Scientist: The target is a bacterial protein containing an intracellular proteinase inhibitor BsuPI domain. Its sequence is: MLLLALLMGGLQEAGARPNPQALSARIEVREHTARAILFELRVRNDSGHRLTLALGGRPAYNVLVKRPDGTLIWEWQRGQIVQQILEYRSLDPGEELHFEATWKLVDARGRRVPAGEYLVHGVLNLEPPETLVTDSLRVRVAPAKRRRSAK

The starting design is a 65-residue minibinder: SFERRKRIYELAQEIARKAAEKGITDEEEFKKFVEEHKPDLGLNEEEFKYFKYYANKFFKQYNPQ

Predicted complex (target, then binder):
Amino acid sequence: MLLLALLMGGLQEAGARPNPQALSARIEVREHTARAILFELRVRNDSGHRLTLALGGRPAYNVLVKRPDGTLIWEWQRGQIVQQILEYRSLDPGEELHFEATWKLVDARGRRVPAGEYLVHGVLNLEPPETLVTDSLRVRVAPAKRRRSAK
Amino acid sequence: SFERRKRIYELAQEIARKAAEKGITDEEEFKKFVEEHKPDLGLNEEEFKYFKYYANKFFKQYNPQ
């Protein structure tokens, strides 16, 4: 928010742009199996007014998985075909948008990630360059199941 | 043009993603990373300013407060 306040004093800030603080976003685990975690990103209109959002892309959302040191290991949109369009959506007060993404517990090269803790963020792309990013969600990945030898 | 601006936007996202995959989480380190890549981008000075603006926005997306 301090960076946004600094930009408000310059030509880079348009006073008519939606304030991201009028929206709240959270990401949650819906399902967690040995092979995958299903995430749900929820974005709610907390402003008390009807809002019209410009969504940047179809799909306009992403999910980021990072190691605790901040290294990005996987990102949902990398595996998606994304249309670069603006799509308008009206939200009444208290109304939510819902988005889903499945992580198969693999890194960007498709290899199973090590057991441990990971940090997850949901992202909603608004009118570029504006984005809404959730707080970190901690998830734990269990060790991979051992396969029985047939010989 | 619109297509050129779109290309620069996509390049900005890609450099921020690469930095994130390398574990670059410090803003000053990211700025140096971006400057080191300038010769490879084929952008004029105006285009590079546009690129840096979006690259910084993507960096913050990958490294939220």

How does it sit?

Colleague: The structures here are models, and the binding outcomes are predictions drawn from them, not measurements. On the binder's first helix, Lys6 meets target Gln84 and Tyr9 meets Pro128. Binder Arg17 forms a salt bridge with target Glu75, close to the like-charged Arg78, which pairs with binder Glu21. Binder Ala20 hydrogen bonds to target Leu72, backbone to backbone, and Thr25, in the following loop, touches target Gly70.

On the third helix, Tyr53, Tyr54 and Lys57 gather around target Pro129, Gln61 rests on Val123, and Tyr62 lies against Leu64, Leu72 and Glu75. Near the binder's end, Pro64 covers target His121 and Val133.

Scientist: Taking the binder substitutions step by step, is binding impaired by Arg17Tyr?

Colleague: Yes, severely, in the prediction. Arginine pairs with target Glu75, whereas with uncharged tyrosine the model cannot place the binder reliably. Losing the salt bridge is a plausible cause.

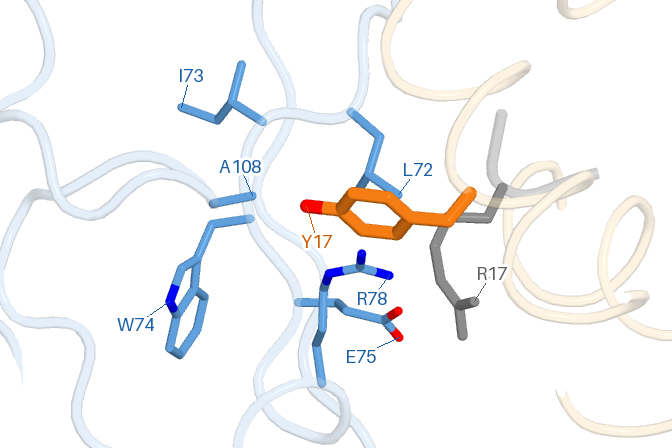
Arg17Tyr near target Leu72, Trp74, Glu75 and Arg78, with the old side chain gray, the new one orange and target residues blue. Here and below, any dashes link polar atoms that lie close in one sampled model; the description keeps to bonds found in a majority of the models.

Scientist: Is the Arg17Met variant a stronger binder?

Colleague: No, it's predicted to be far weaker, again with no dependable placement. Methionine is long and flexible like arginine but has no charge to offer target Glu75, so reach alone seems insufficient.

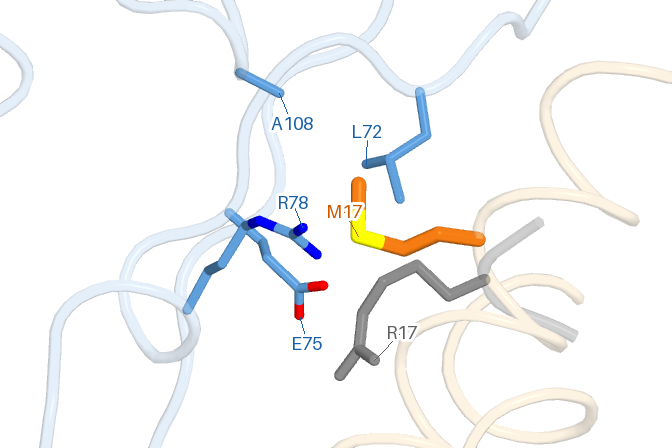
Arg17Met with target Leu72, Glu75, Arg78 and Ala108.

Scientist: Which binds more tightly, the Glu14Tyr variant or the best design so far?

Colleague: The best design so far, still the starting one, is predicted to. Neither side chain at this first-helix position keeps a steady hold on the target. The binder shifts, but the contacts don't explain the loss.

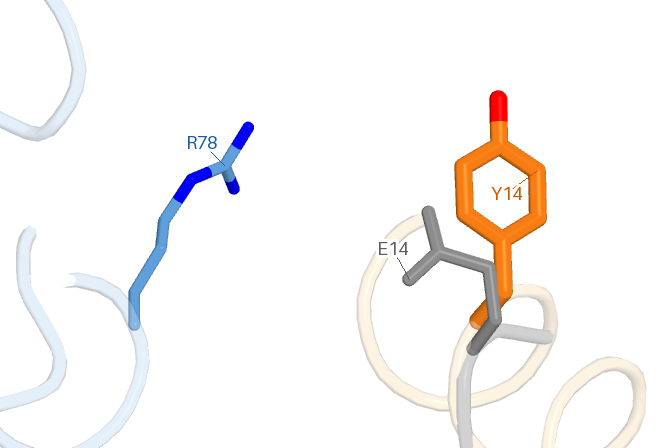
Glu14Tyr with target Arg78.

Scientist: Up, down or flat: how does Glu21Arg with Lys60Val affect binding?

Colleague: Down, in the model. Position 21 loses its contact with target Leu72 and now sets a positive charge beside Arg78. The binder shifts, and its Glu14 pairs with Arg78 instead. Repulsion may contribute, although the third-helix substitution, with no steady contact before or after, can't be excluded.

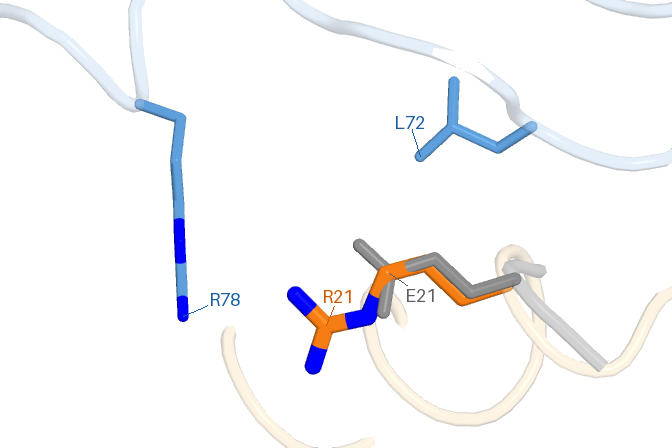
Glu21Arg with target Leu72 and Arg78.

Scientist: Does Arg17Tyr with Gln61Ser do anything to binding?

Colleague: Yes, it's expected to weaken it greatly. Arg17 meets target Glu75 and Gln61 meets Val123, but the variant has no reliable bound arrangement. Arg17Tyr does that alone, so we learn little about the serine.

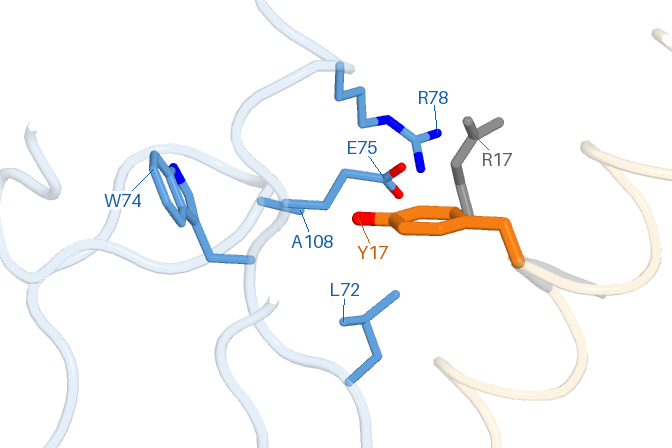
Arg17Tyr, overlaid on the earlier design's pose, with target Leu72, Trp74, Glu75 and Arg78.

Scientist: Is binding impaired by Tyr62Met?

Colleague: Yes, the predicted loss is large, and the binder's placement becomes uncertain. Tyr62 nestles against target Leu64, Leu72 and Glu75, and hydrogen bonds to Glu75 and, through a backbone contact, to Lys66. Methionine is hydrophobic but lacks the flat ring and hydroxyl that probably suit this partly polar site.

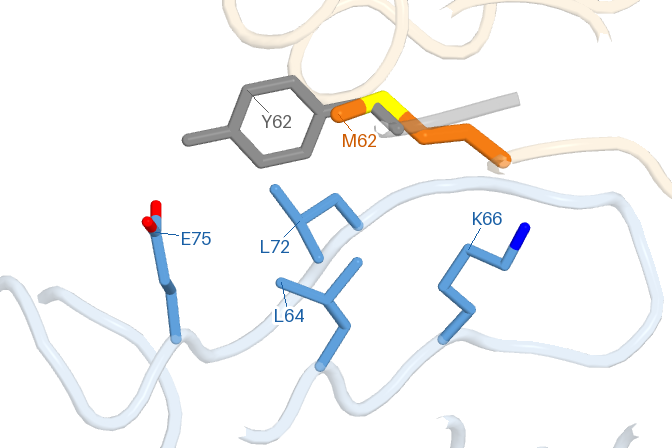
Tyr62Met with target Leu64, Lys66, Leu72 and Glu75.

Scientist: Does Glu21Leu with Pro64Arg make a stronger binder?

Colleague: No, a much weaker one by prediction, with no trustworthy placement. Leucine cannot pair with target Arg78 as Glu21 does, and arginine puts a long, charged chain where compact proline fits against His121 and Val133. Either could be responsible.

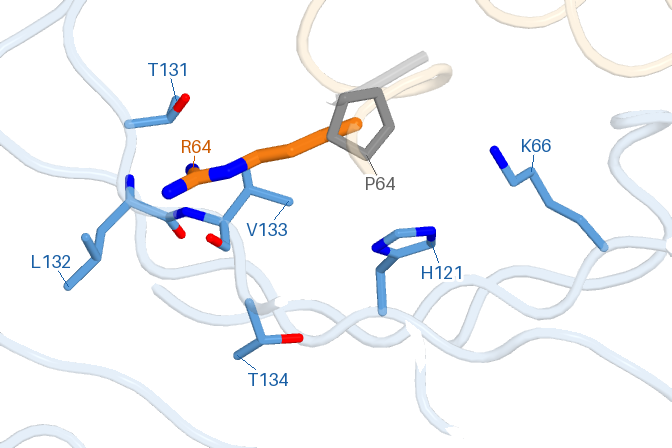
Pro64Arg, overlaid on the earlier design's pose, with target Lys66, His121, Thr131 and Val133.

Scientist: Compare Gly23Ala plus Tyr53Val with the best design so far. Which binds more tightly?

Colleague: The variant does, in the model. Gly23, in the binder's loop, only grazes target Thr71, while alanine's methyl group rests against it. Position 53 leaves target Pro129 for Leu11. The binder shifts, so that Arg17 lies against target Arg78 and Gln61 hydrogen bonds to His121 and Asn125. Neither substitution can take sole credit, and both carry forward.

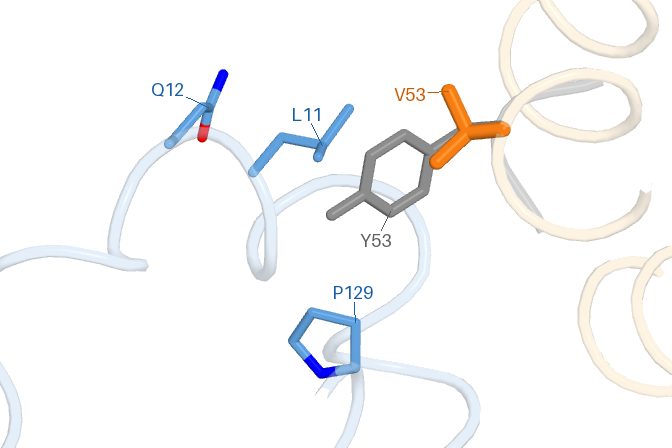
Tyr53Val with target Leu11, Gln12 and Pro129.

Scientist: Up, down or flat for Gln61Met?

Colleague: Up, the prediction says, and it's kept. Methionine stays against target Val123 and Thr131 but gives up the backbone hydrogen bond to His121 and the bond to Asn125. A nonpolar chain may simply suit this strand surface better. Elsewhere, binder Lys57 gains a salt bridge with target Glu130, while Glu21 loses its bridge to Arg78.

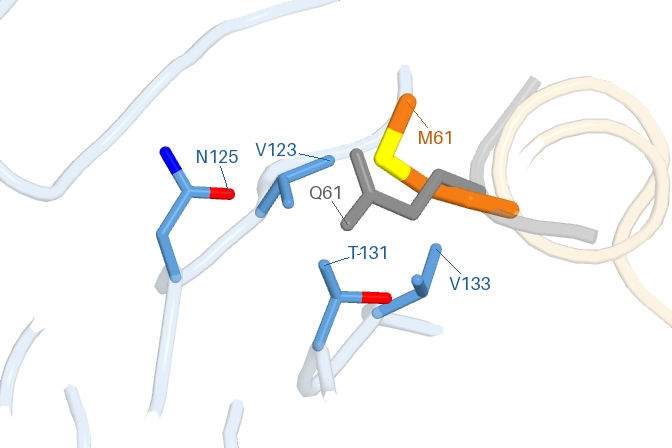
Gln61Met with target Val123, Asn125, Thr131 and Val133.

Scientist: Does Ala23Phe with Tyr54Phe change binding at all?

Colleague: Yes, computed binding drops sharply, and the model finds no convincing arrangement. A large ring replaces the methyl against target Thr71, and the ring against Pro129 loses its hydroxyl. Crowding at position 23 is plausible, but this step can't separate the two.

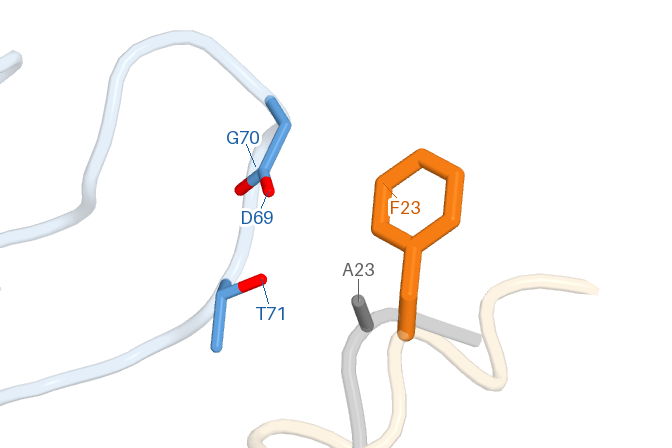
Ala23Phe with target Asp69, Gly70 and Thr71.

Scientist: Is binding impaired by Tyr50Val?

Colleague: No, it's predicted to be about the same. Neither residue at this third-helix position touches the target steadily, which may explain the tolerance. The best design so far keeps its tyrosine.

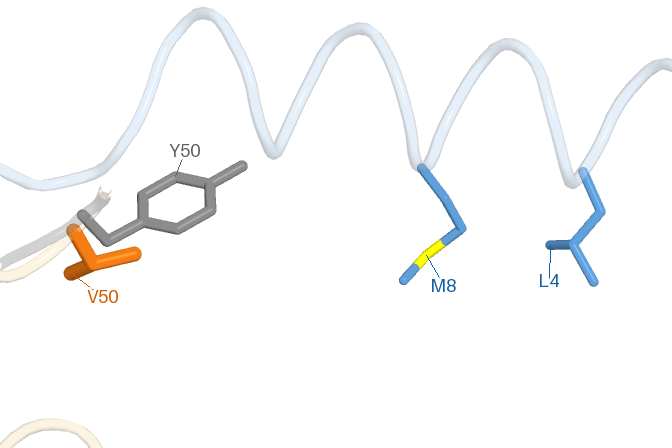
Tyr50Val with target Leu4 and Met8.

Scientist: Is the Ala23Leu variant a stronger binder?

Colleague: No, it's modeled as far weaker, and its position on the target is unresolved. Here the loop substitution stands alone, suggesting that the space beside target Thr71 takes a methyl but not a bulky hydrophobic group.

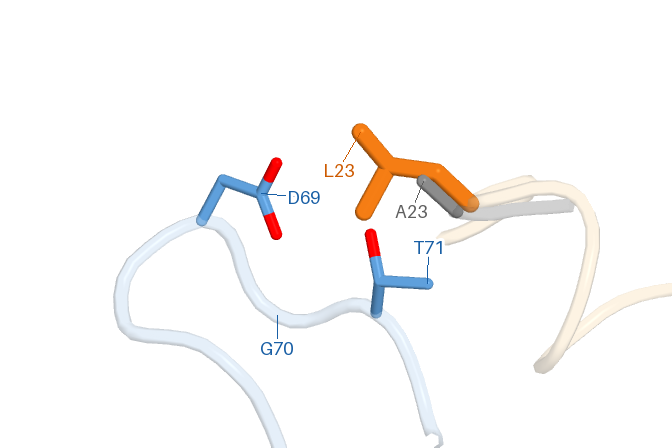
Ala23Leu with target Asp69, Gly70 and Thr71.

Scientist: Which binds more tightly, the Arg17Gln variant or the best design so far?

Colleague: The best design so far, by a wide predicted margin. Arginine bridges to target Glu75 and lies along Arg78, while the glutamine variant can't be placed with any certainty. Glutamine can hydrogen bond but is shorter and neutral, which again points to the charge.

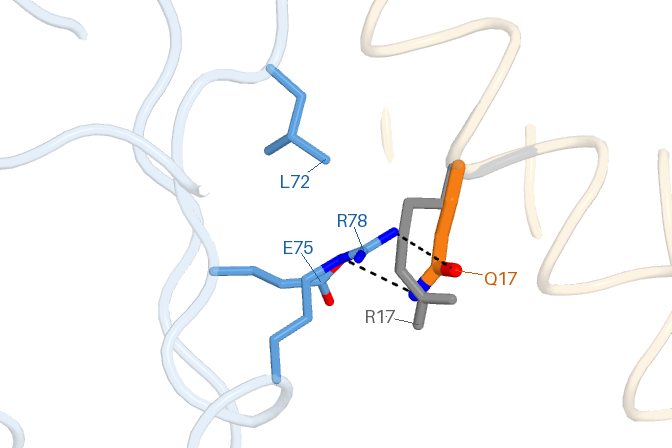
Arg17Gln with target Leu72, Glu75 and Arg78.

Scientist: Up, down or flat for Ala23Gln with Glu47Asp?

Colleague: Far down, as computed. Glutamine trades alanine's snug contact with target Thr71 for a hydrogen bond to it and reaches Asp69, and binder Glu21 pairs with Arg78 again. Position 47, on the third helix, has no steady contact either way. These contacts don't explain the drop. Glutamine may be too long, but it isn't tested alone.

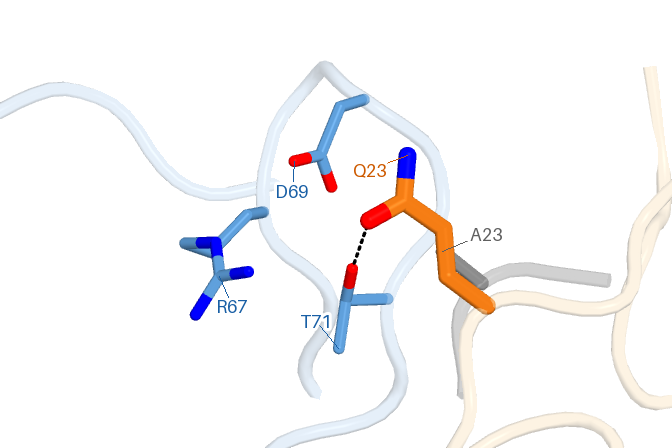
Ala23Gln with target Arg67, Asp69 and Thr71.

Scientist: Does Phe2Ile with Ala20Leu do anything to binding?

Colleague: Yes, it weakens predicted binding greatly. Position 20 keeps its backbone bond to target Leu72 but no longer fits against that residue. The binder shifts and makes some new contacts, but Arg17 stops lying along target Arg78, and Lys57 loses Pro129 and Glu130. Leucine may be too large where the backbones meet. Position 2 has no steady target contact, though its substitution could still contribute.

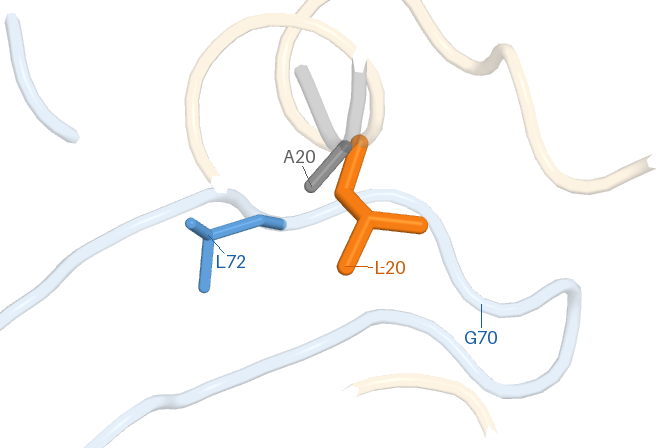
Ala20Leu with target Gly70 and Leu72.

Scientist: Is binding impaired by Thr25Tyr?

Colleague: Yes, badly, according to the model. Threonine touches target Gly70, and tyrosine reaches Asp69 too. The binder shifts and its Glu21 regains the bridge to Arg78. Those gains don't account for the result, but perhaps accommodating the ring displaces the binder from a better fit.

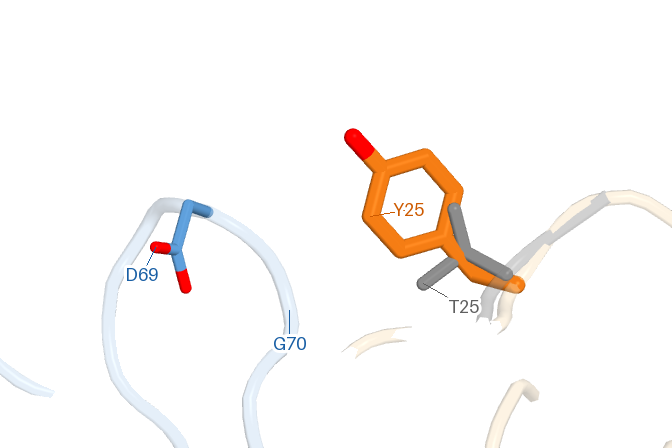
Thr25Tyr with target Asp69 and Gly70.

Scientist: Does Ala23Thr with Tyr50Leu make a stronger binder?

Colleague: Yes, it's predicted to be stronger, and both are kept. Threonine retains the contact with target Thr71, hydrogen bonds to it and touches Asp69, while binder Tyr9 gains Pro129. A short polar side chain seems suited to this loop. Leu50 makes no steady contact, like the tyrosine before it, so threonine is the likelier cause, though that isn't isolated.

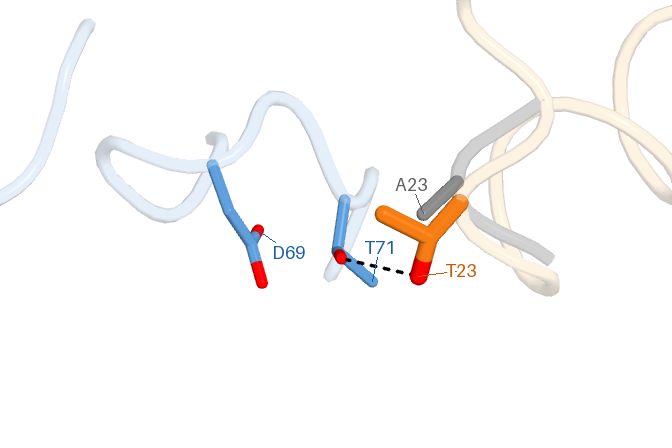
Ala23Thr with target Asp69 and Thr71.

Scientist: Put Arg17Tyr into the best design so far. Which version binds more tightly?

Colleague: The arginine version, by a large computed margin. With tyrosine, the model again can't settle where the binder belongs. The gains elsewhere apparently don't replace arginine's contacts with target Glu75 and Arg78.

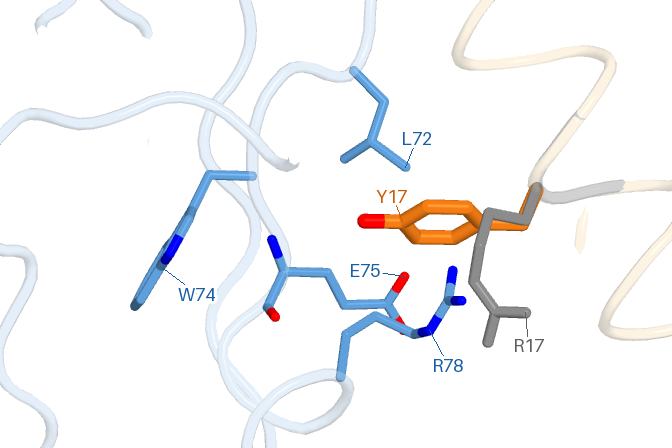
Arg17Tyr, overlaid on the earlier design's pose, with target Leu72, Trp74, Glu75 and Arg78.

Scientist: Which design is best overall?

Colleague: The one carrying Gly23Thr, Tyr50Leu, Tyr53Val and Gln61Met. It's predicted to bind far better than the start, with a confidently modeled interface. Its sequence is: SFERRKRIYELAQEIARKAAEKTITDEEEFKKFVEEHKPDLGLNEEEFKLFKVYANKFFKMYNPQ

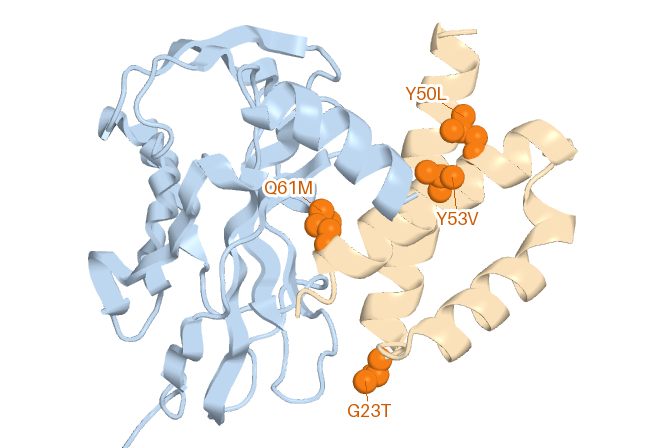
The whole final complex, with the target pale blue, the binder pale orange and side chains that differ from the start as orange spheres.

Scientist: So what does this target want from a binder?

Colleague: The predictions favor arginine at binder position 17 and tyrosine at 62, both engaging target Glu75, with the tyrosine also covering Leu64 and Leu72. At 61 they prefer nonpolar methionine to glutamine, against target Val123 and Thr131.

Along the target stretch from Asp69 to Leu72, they favor small side chains: alanine at 20, alanine or threonine at 23, and threonine at 25, although only some of that evidence comes from single substitutions. The best design also keeps Tyr9, Tyr54 and Lys57 around target Pro129, with Lys57 paired to Glu130, and Pro64 against His121 and Val133, but their individual worth is untested. Position 50 looks tolerant.

The predictions argue against neutral residues at 17, methionine at 62, tyrosine at 14, bulk at 20, 23 or 25 and, more tentatively, a positive charge at 21 facing target Arg78. They also warn against judging a design by added polar contacts, since Glu21's salt bridge returns in several variants modeled as much weaker and is absent from the best.